A single lysine was the only positive charge in this site, set among acidic side chains and a greasy patch of isoleucines, leucines and one phenylalanine. The target was a response regulator transcription factor from an unclassified Pedobacter, and the sequence shown may be only one domain of it.

Target sequence: MKRIFVLEKDSDILSIISLILHEEGFVVEGVKTVQELRGLLEKRKPNAILLDVISPYFEEAEFCKSLKSSKISRDIPIIVLSTNNQVKEALAKVCADDVISKPFDLNDLISSVKNQLVA

The binder was a 90-residue minibinder. Its starting sequence was the first template.

Starting binder sequence: MSRRERAVLLAVRMFLLIQAIDRNENPEERFEELVEAYDEFVRVSRNEELIEYMDALLRQQIREYRRTYGDRPEGREAEERLERRLEARR

Predicted complex (target, then binder):
């Protein structure tokens, strides 16, 4: 059973993502802040992390980069969600293993997660 | 069921309907259901960011459906009703 951590500040969008991924058989742990995500990572290692990132200059983007700098987390696949093409392009070069445009459809979300978990 | 929970479930239903439409599964009926779900969703949701999110998704779905199935008449009337609702919210 695969475990997905989801960082999304909008609680309704987080609920939607959680319900979709749960229906696909994933264990989903959703949080709204970088601090909460950091706390989850101290307790257990997920199979993938889904990050909603608004700007390449804010804490979520810096956290994405920091995950790849840490020996504990650098091997965890990171999927970035964003409406911002600059975010998607910038983070694809440094930390994101896949990027998804918002708004996303069901197939884009599920396929990205499943593709990252096929090792 | 709370207003928030109802809005979330309606959004999930819209995602499922979009998936069925993308597969061209009974598109007239699915677009009609999508219009009904959208009307209720806009009525109950207090989250304008979520509404704008769903608006963008539905506009994208209409464009993709037209690109894929172009001149097919199935679902066209209901799709246009959905488009009119989205335009009224701009």
């Amino acid at each position: 059973m695969k475990r997905i951590f989801v960082l999304e500040k909008d609680s309704d969008i987080l609920s939607i993502i959680s319900l979709i991924l749960h229906e696909e058989g994933f264990v989903v742990e959703g949080v709204k802040t970088v601090q909460e995500l950091r706390g989850l990572l101290e307790k257990r290692k997920p199979n993938a992390i889904l990050l909603d990132v608004i700007s390449p200059y804010f804490e979520e983007a810096e956290f994405c980069k920091s995950l790849k700098s840490s020996k504990i987390s650098r091997d965890i696949p990171i999927i970035v969600l964003s409406t911002n093409n600059q975010v998607k392009e910038a983070l694809a070069k440094v930390c994101a293993d896949d990027v998804i445009s918002k708004p996303f459809d069901l197939n884009d979300l599920i396929s990205s997660v499943k593709n990252q978990l096929v090792a | 069921m709370s207003r928030r929970e109802r809005a979330v479930l309606l959004a999930v239903r819209m995602f499922l309907l979009i998936q069925a439409i993308d597969r061209n599964e009974n598109p007239e009926e699915r677009f009609e259901e999508l219009v009904e779900a959208y009307d209720e969703f806009v009525r109950v949701s207090r989250n304008e960011e979520l509404i704008e999110y769903m608006d963008a998704l539905l506009r994208q779905q209409i464009r993709e459906y037209r690109r894929t199935y172009g001149d097919r008449p199935e679902g066209r009337e209901a799709e246009e009703r959905l488009e009119r609702r989205l335009e009224a919210r701009r």

Every structure and every binding effect in these notes was computed; none was measured.

The lysine was the target's K102, next to P103, F104 and D105 in a loop. Nearby lay the acidic E8, D10 and D12, and the hydrophobic I13, I16, L19, I20 and L106. In the starting model, two binder helices covered this surface. From helix 1, R4 formed a salt bridge with D12 and hydrogen bonds to S15 and the backbone of S11, while V8, A11, V12 and F15 lay further along the same helix, facing the target. Binder N47, in a loop, hydrogen-bonded D10 and D12. From helix 3, L50, Y53, A56 and L57 covered a stretch from D12 to D105. Binder E49 and E64 sat near target acids, D10 and D105 respectively.

## Mutant 1: L50→Y

L50→Y, in helix 3 within the binding region of the binder, was predicted to strongly disfavor binding to the target. In the template, L50 rested against the target's D12 and I16. With tyrosine there, the model gave no dependable placement of the side chain. The likely reason was size: a bulky aromatic ring replaced a compact aliphatic group. The template stayed the starting design.

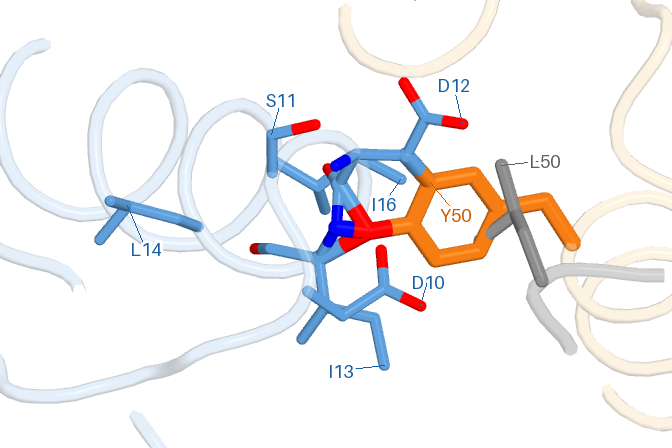
L50→Y on the binder, with the old side chain in gray, the new one in orange and target residues D10, S11, D12, I13, L14 and I16 in blue. These views use one predicted model apiece and draw its polar contacts as dashes; the text goes by what most predictions agree on, which may be fewer bonds.

## Mutant 2: F15→L

I'd call F15→L, in the middle of helix 1, a predicted winner for binding the target. F15 had touched the target's I16, I20 and F104; L15 instead met L106. The modelled contact list became shorter, so contacts alone did not explain the gain. Perhaps the smaller, non-aromatic side chain was easier to accommodate in this hydrophobic patch. The mutation was kept, and the template now carried L15.

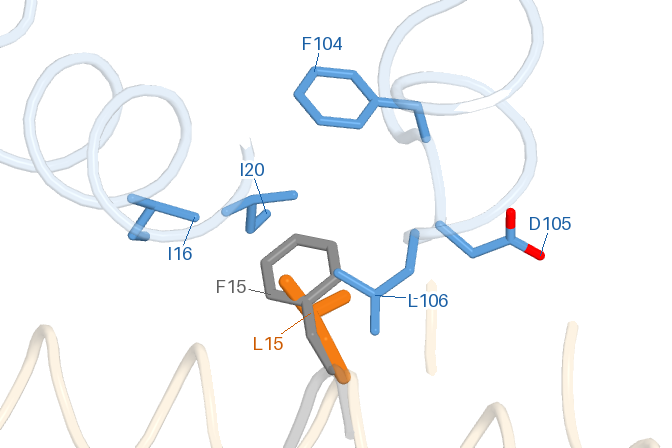
F15→L on the binder, shown with target residues I16, I20, F104, D105 and L106.

## Mutant 3: A11→L

Binding of this binder to the target, given A11→L, was predicted to drop sharply. A11 sat in helix 1, one turn before position 15, where its small methyl group lay against the target's I16. The leucine had no reliable modelled position. Both residues are hydrophobic, so the added bulk was the probable problem. The template kept A11.

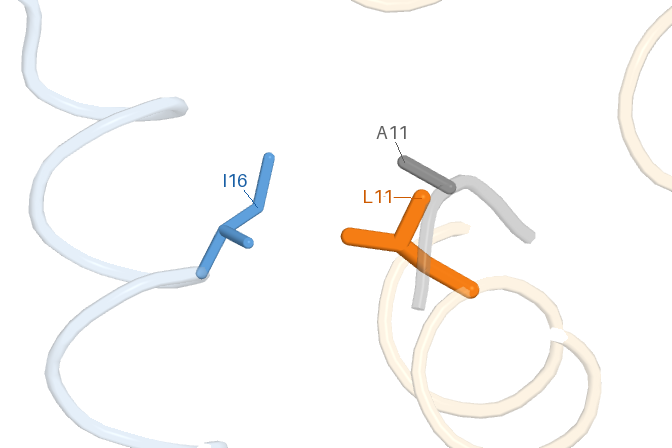
A11→L on the binder, shown with target residue I16.

## Mutant 4: L15→M

L15→M, again in helix 1 within the binding region, was predicted to favor binding to the target. L15 had met only L106 on the target. M15 also reached I20, F104 and D105 while holding on to L106. Methionine is long, flexible and hydrophobic, which plausibly let it cover more of this greasy patch. The mutation was kept, and M15 replaced L15 in the template.

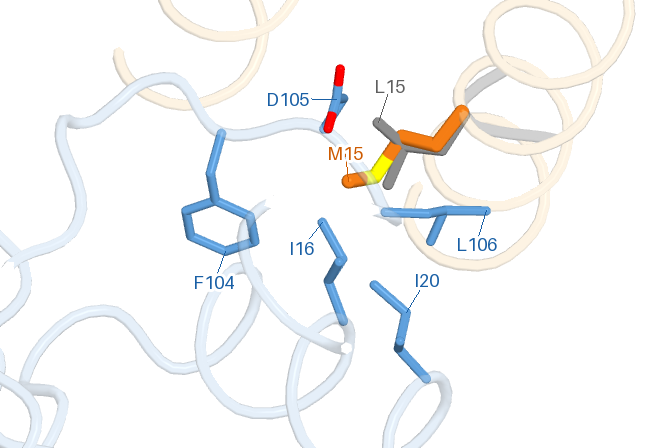
L15→M on the binder, shown with target residues I16, I20, F104, D105 and L106.

## Mutant 5: V12→M

I'd call V12→M, one turn along helix 1 from V8, a predicted loser for binding the target. V12 had lain against the target's I16 and L19, whereas M12 contacted I20 instead. Binder V8 and A11 also lost their contacts with I16. The longer side chain may have disturbed the close fit around I16. V12 stayed in the template.

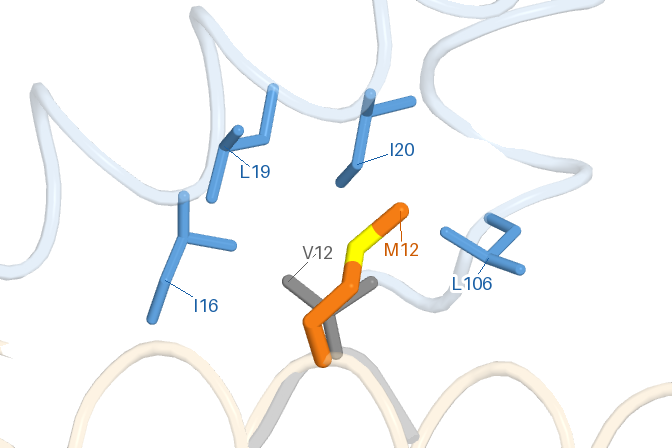
V12→M on the binder, shown with target residues I16, L19, I20 and L106.

## Mutant 6: M15→K

Binding of this binder to the target, given M15→K, was predicted to drop sharply. M15 had covered the target's I20, F104, D105 and L106. K15 could not be placed with confidence. Lysine is also long, but its charge probably suited a mostly hydrophobic patch poorly, even with D105 nearby. M15 stayed in the template.

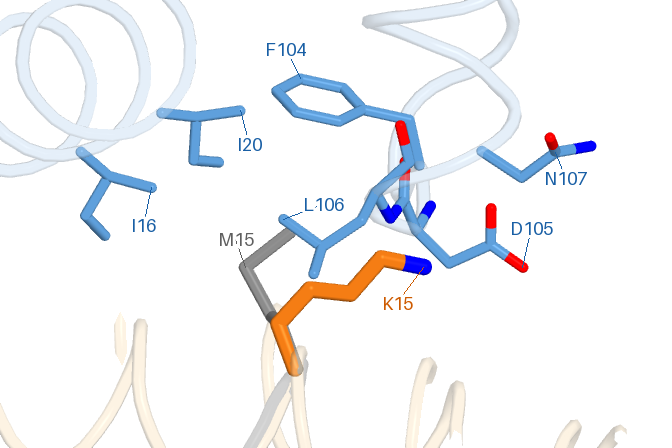
M15→K on the binder, with the variant laid onto the earlier design's pose and target residues I16, I20, F104, D105, L106 and N107 shown.

## Mutant 7: A56→L

A56→L, in helix 3 within the binding region, was predicted to have a neutral influence on binding to the target. A56 touched the target's P103, and L56 touched the same proline. The larger hydrophobic side chain found no additional partner in the model, which fits the level outcome. The template kept A56.

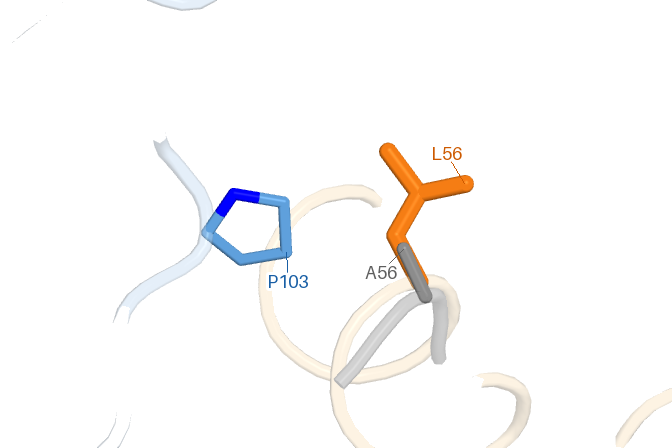
A56→L on the binder, shown with target residue P103.

## Mutant 8: E49→M

I'd call E49→M, near the start of helix 3, neutral for binding the target, as predicted. E49 placed a negative charge close to the target's D10, itself negative. M49 removed that repulsion but made only a faint contact with D10. A hydrophobic side chain probably gained little beside an acid, which may have offset the relief. The template kept E49.

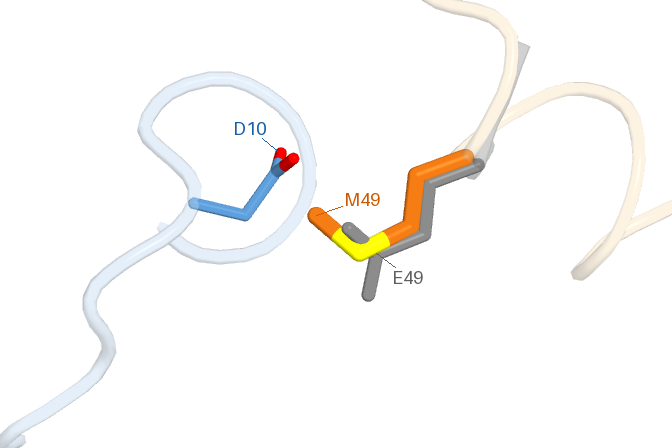
E49→M on the binder, shown with target residue D10.

## Mutant 9: A11→L

Binding of this binder to the target, given A11→L, was predicted to drop sharply. This was the same mutation as in mutant 3, now made with M15 rather than L15 in the template. A11 again lay against the target's I16, and L11 again lacked a trustworthy position. Excess size remained the likeliest explanation, and changing the neighbor at position 15 had not made room. The template kept A11.

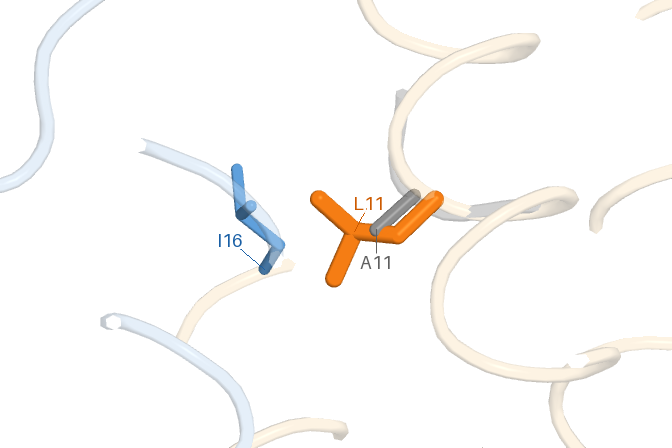
A11→L on the binder in the M15 background, shown with target residue I16.

## Mutant 10: N47→E

N47→E, in the loop leading into helix 3, was predicted to strongly disfavor binding to the target. N47 had hydrogen-bonded the target's D10 and D12 and rested against D12. E47 kept only a marginal contact with D12. Asparagine is polar and uncharged, while glutamate brought a negative charge towards two acids, so repulsion was a reasonable inference. The template kept N47.

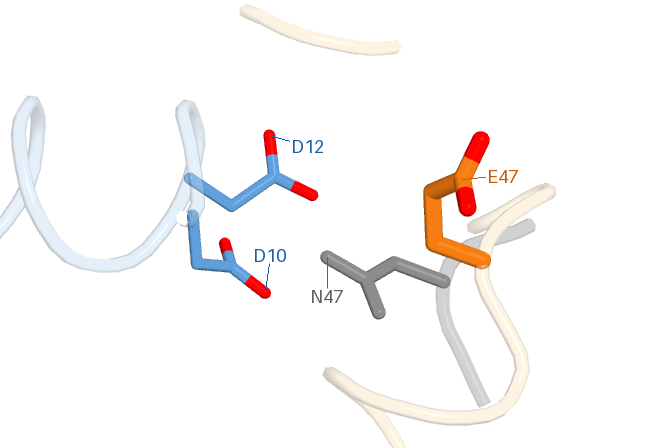
N47→E on the binder, shown with target residues D10 and D12.

## Mutant 11: M15→V

I'd call M15→V, in helix 1, a clear predicted loser for binding the target. The methionine's contacts with the target's I20, F104, D105 and L106 had no confident replacement, because V15 was not placed reliably. Valine is hydrophobic but much shorter, so it probably could not span the same patch. M15 stayed in the template.

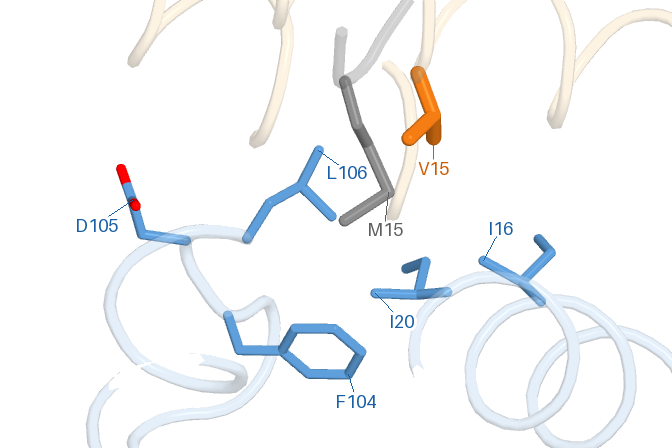
M15→V on the binder, shown with target residues I16, I20, F104, D105 and L106.

## Mutant 12: Y53→F

Binding of this binder to the target, given Y53→F, was predicted to rise. In helix 3, Y53 had met the target's I13, K102, P103 and F104, and its side chain had hydrogen-bonded the backbone of F104. F53 lost that hydrogen bond but kept all four packing contacts. Elsewhere, binder L57 gained F104, while V8 lost I16 and V12 lost L19. The aromatic ring evidently mattered more in the model than the hydroxyl; burying a polar group may have cost more than its bond returned. The mutation was kept, and the template now carried M15 and F53.

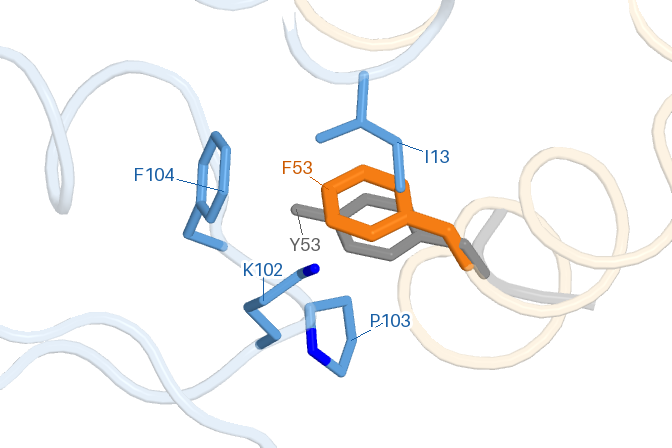
Y53→F on the binder, shown with target residues I13, K102, P103 and F104.

## Mutant 13: V8→I

V8→I, in helix 1 within the binding region, was predicted to have a neutral influence on binding to the target. V8 and I8 made the same modelled contacts, with the target's D12 and S15. One extra carbon on a similar hydrophobic side chain apparently changed little. The template kept V8.

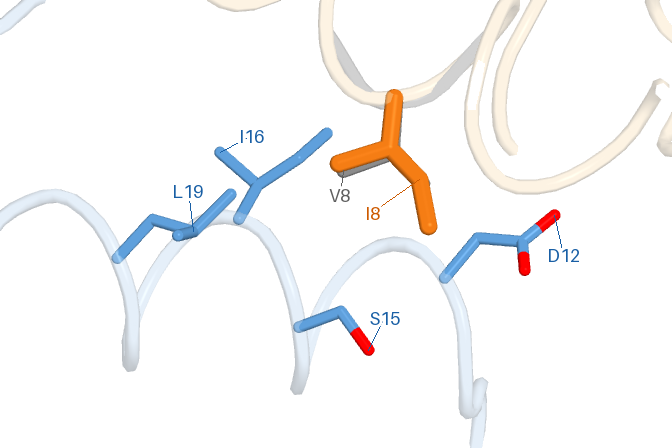
V8→I on the binder, shown with target residues D12, S15, I16 and L19.

## Mutant 14: E29→R

I'd call E29→R, in helix 2, neutral for binding the target, as predicted. Neither E29 nor R29 had a steady contact with the target. Even a full reversal of charge had little to act on at this distance from the interface. The template kept E29.

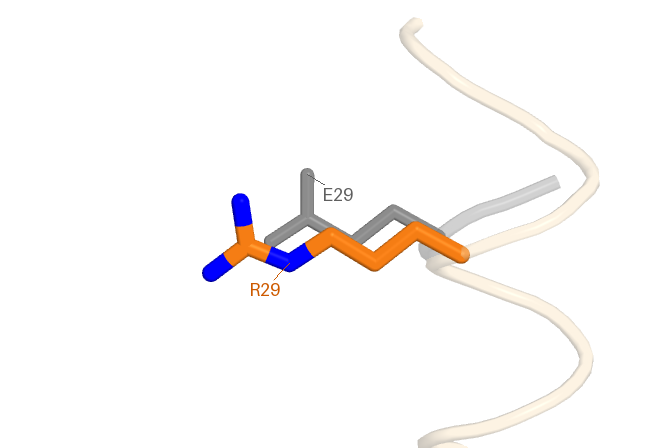
E29→R on the binder, with no target residue close enough to be drawn.

## Mutant 15: L16→I

Binding of this binder to the target, given L16→I, was predicted to stay level. L16, beside M15 in helix 1, had rested against the target's L106; I16 of the binder made only a slight contact there. The loss seemed to matter little, perhaps because M15 also covered L106. The template kept L16.

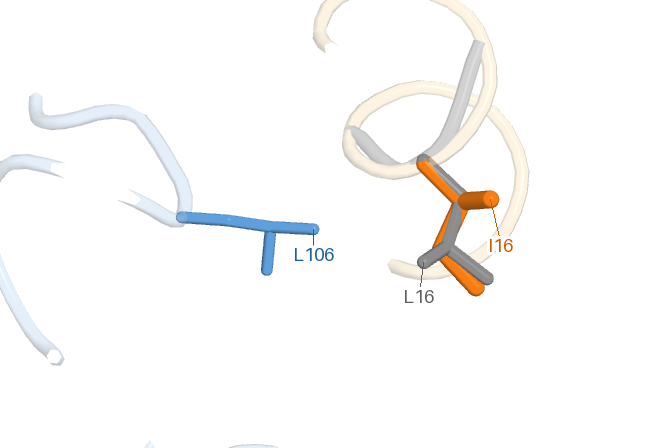
L16→I on the binder, shown with target residue L106.

## Mutant 16: L50→M

L50→M, in helix 3 within the binding region, was predicted to disfavor binding to the target. L50 had touched the target's D12, and M50 touched both D12 and I16. Binder V8 and V12 also gained contacts, with I16 and L19, while F53 lost I13. On balance contacts were added, so they did not explain the poorer result. The template kept L50.

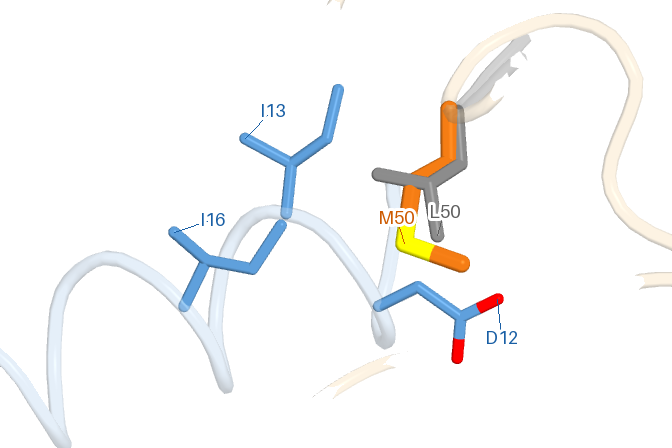
L50→M on the binder, shown with target residues D12, I13 and I16.

## Mutant 17: L57→I

I'd call L57→I, one turn beyond F53 in helix 3, a clear predicted loser for binding the target. L57 had met the target's P103, F104 and D105; I57 kept only P103, and binder F53 lost K102. The two side chains are equally hydrophobic and equal in size, so their different branching was the probable cause. The template kept L57.

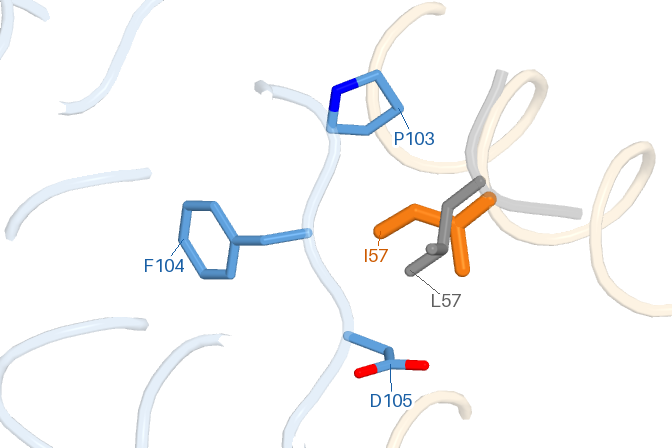
L57→I on the binder, shown with target residues P103, F104 and D105.

## The resulting design

The best design overall was the template from mutant 12, which differed from the start by F15→M, reached through leucine, and Y53→F. Its binding was predicted to be far better than that of the starting design, with a confidently modelled interface.

Final binder sequence: MSRRERAVLLAVRMMLLIQAIDRNENPEERFEELVEAYDEFVRVSRNEELIEFMDALLRQQIREYRRTYGDRPEGREAEERLERRLEARR

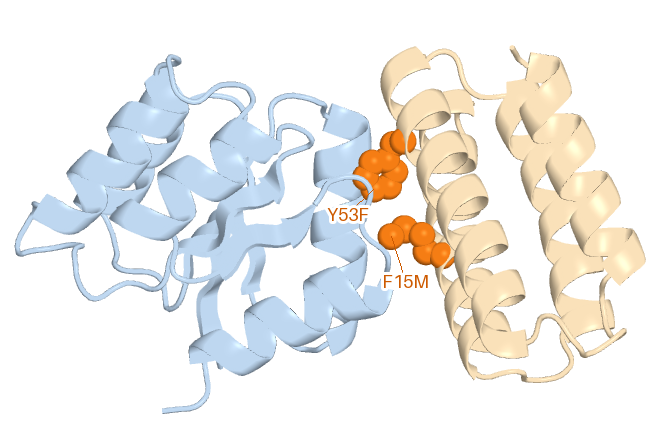
The whole final complex, with the target in pale blue, the binder in pale orange and the side chains that differ from the start as orange spheres.

## What this target wants from a binder

The predictions favored a hydrophobic face on two helices, flanked by polar groups that suit the target's acids. Position 15 carried much of the response: facing I20, F104 and L106, it favored long, flexible methionine over leucine, and leucine over phenylalanine, while lysine and valine fared far worse than methionine. Position 53 favored an aromatic ring without a hydroxyl, against I13, K102, P103 and F104.

Some positions looked tightly fitted. Position 11 favored small alanine against I16, with leucine failing in two backgrounds. Position 12 favored valine over methionine. Leucine was preferred at position 50 over tyrosine and methionine, and at position 57 over isoleucine.

Near D10 and D12, the predictions favored a neutral, hydrogen-bonding asparagine at position 47 and disfavored glutamate. R4, with its salt bridge to D12, looked well suited by charge, but it was never varied. Removing the negative charge at position 49 brought no predicted gain, so repulsion there was not clearly a handicap. Positions 8, 16, 29 and 56 tolerated the single change made at each. The main things to avoid were added bulk at position 11, charge at position 15 and a negative charge at position 47.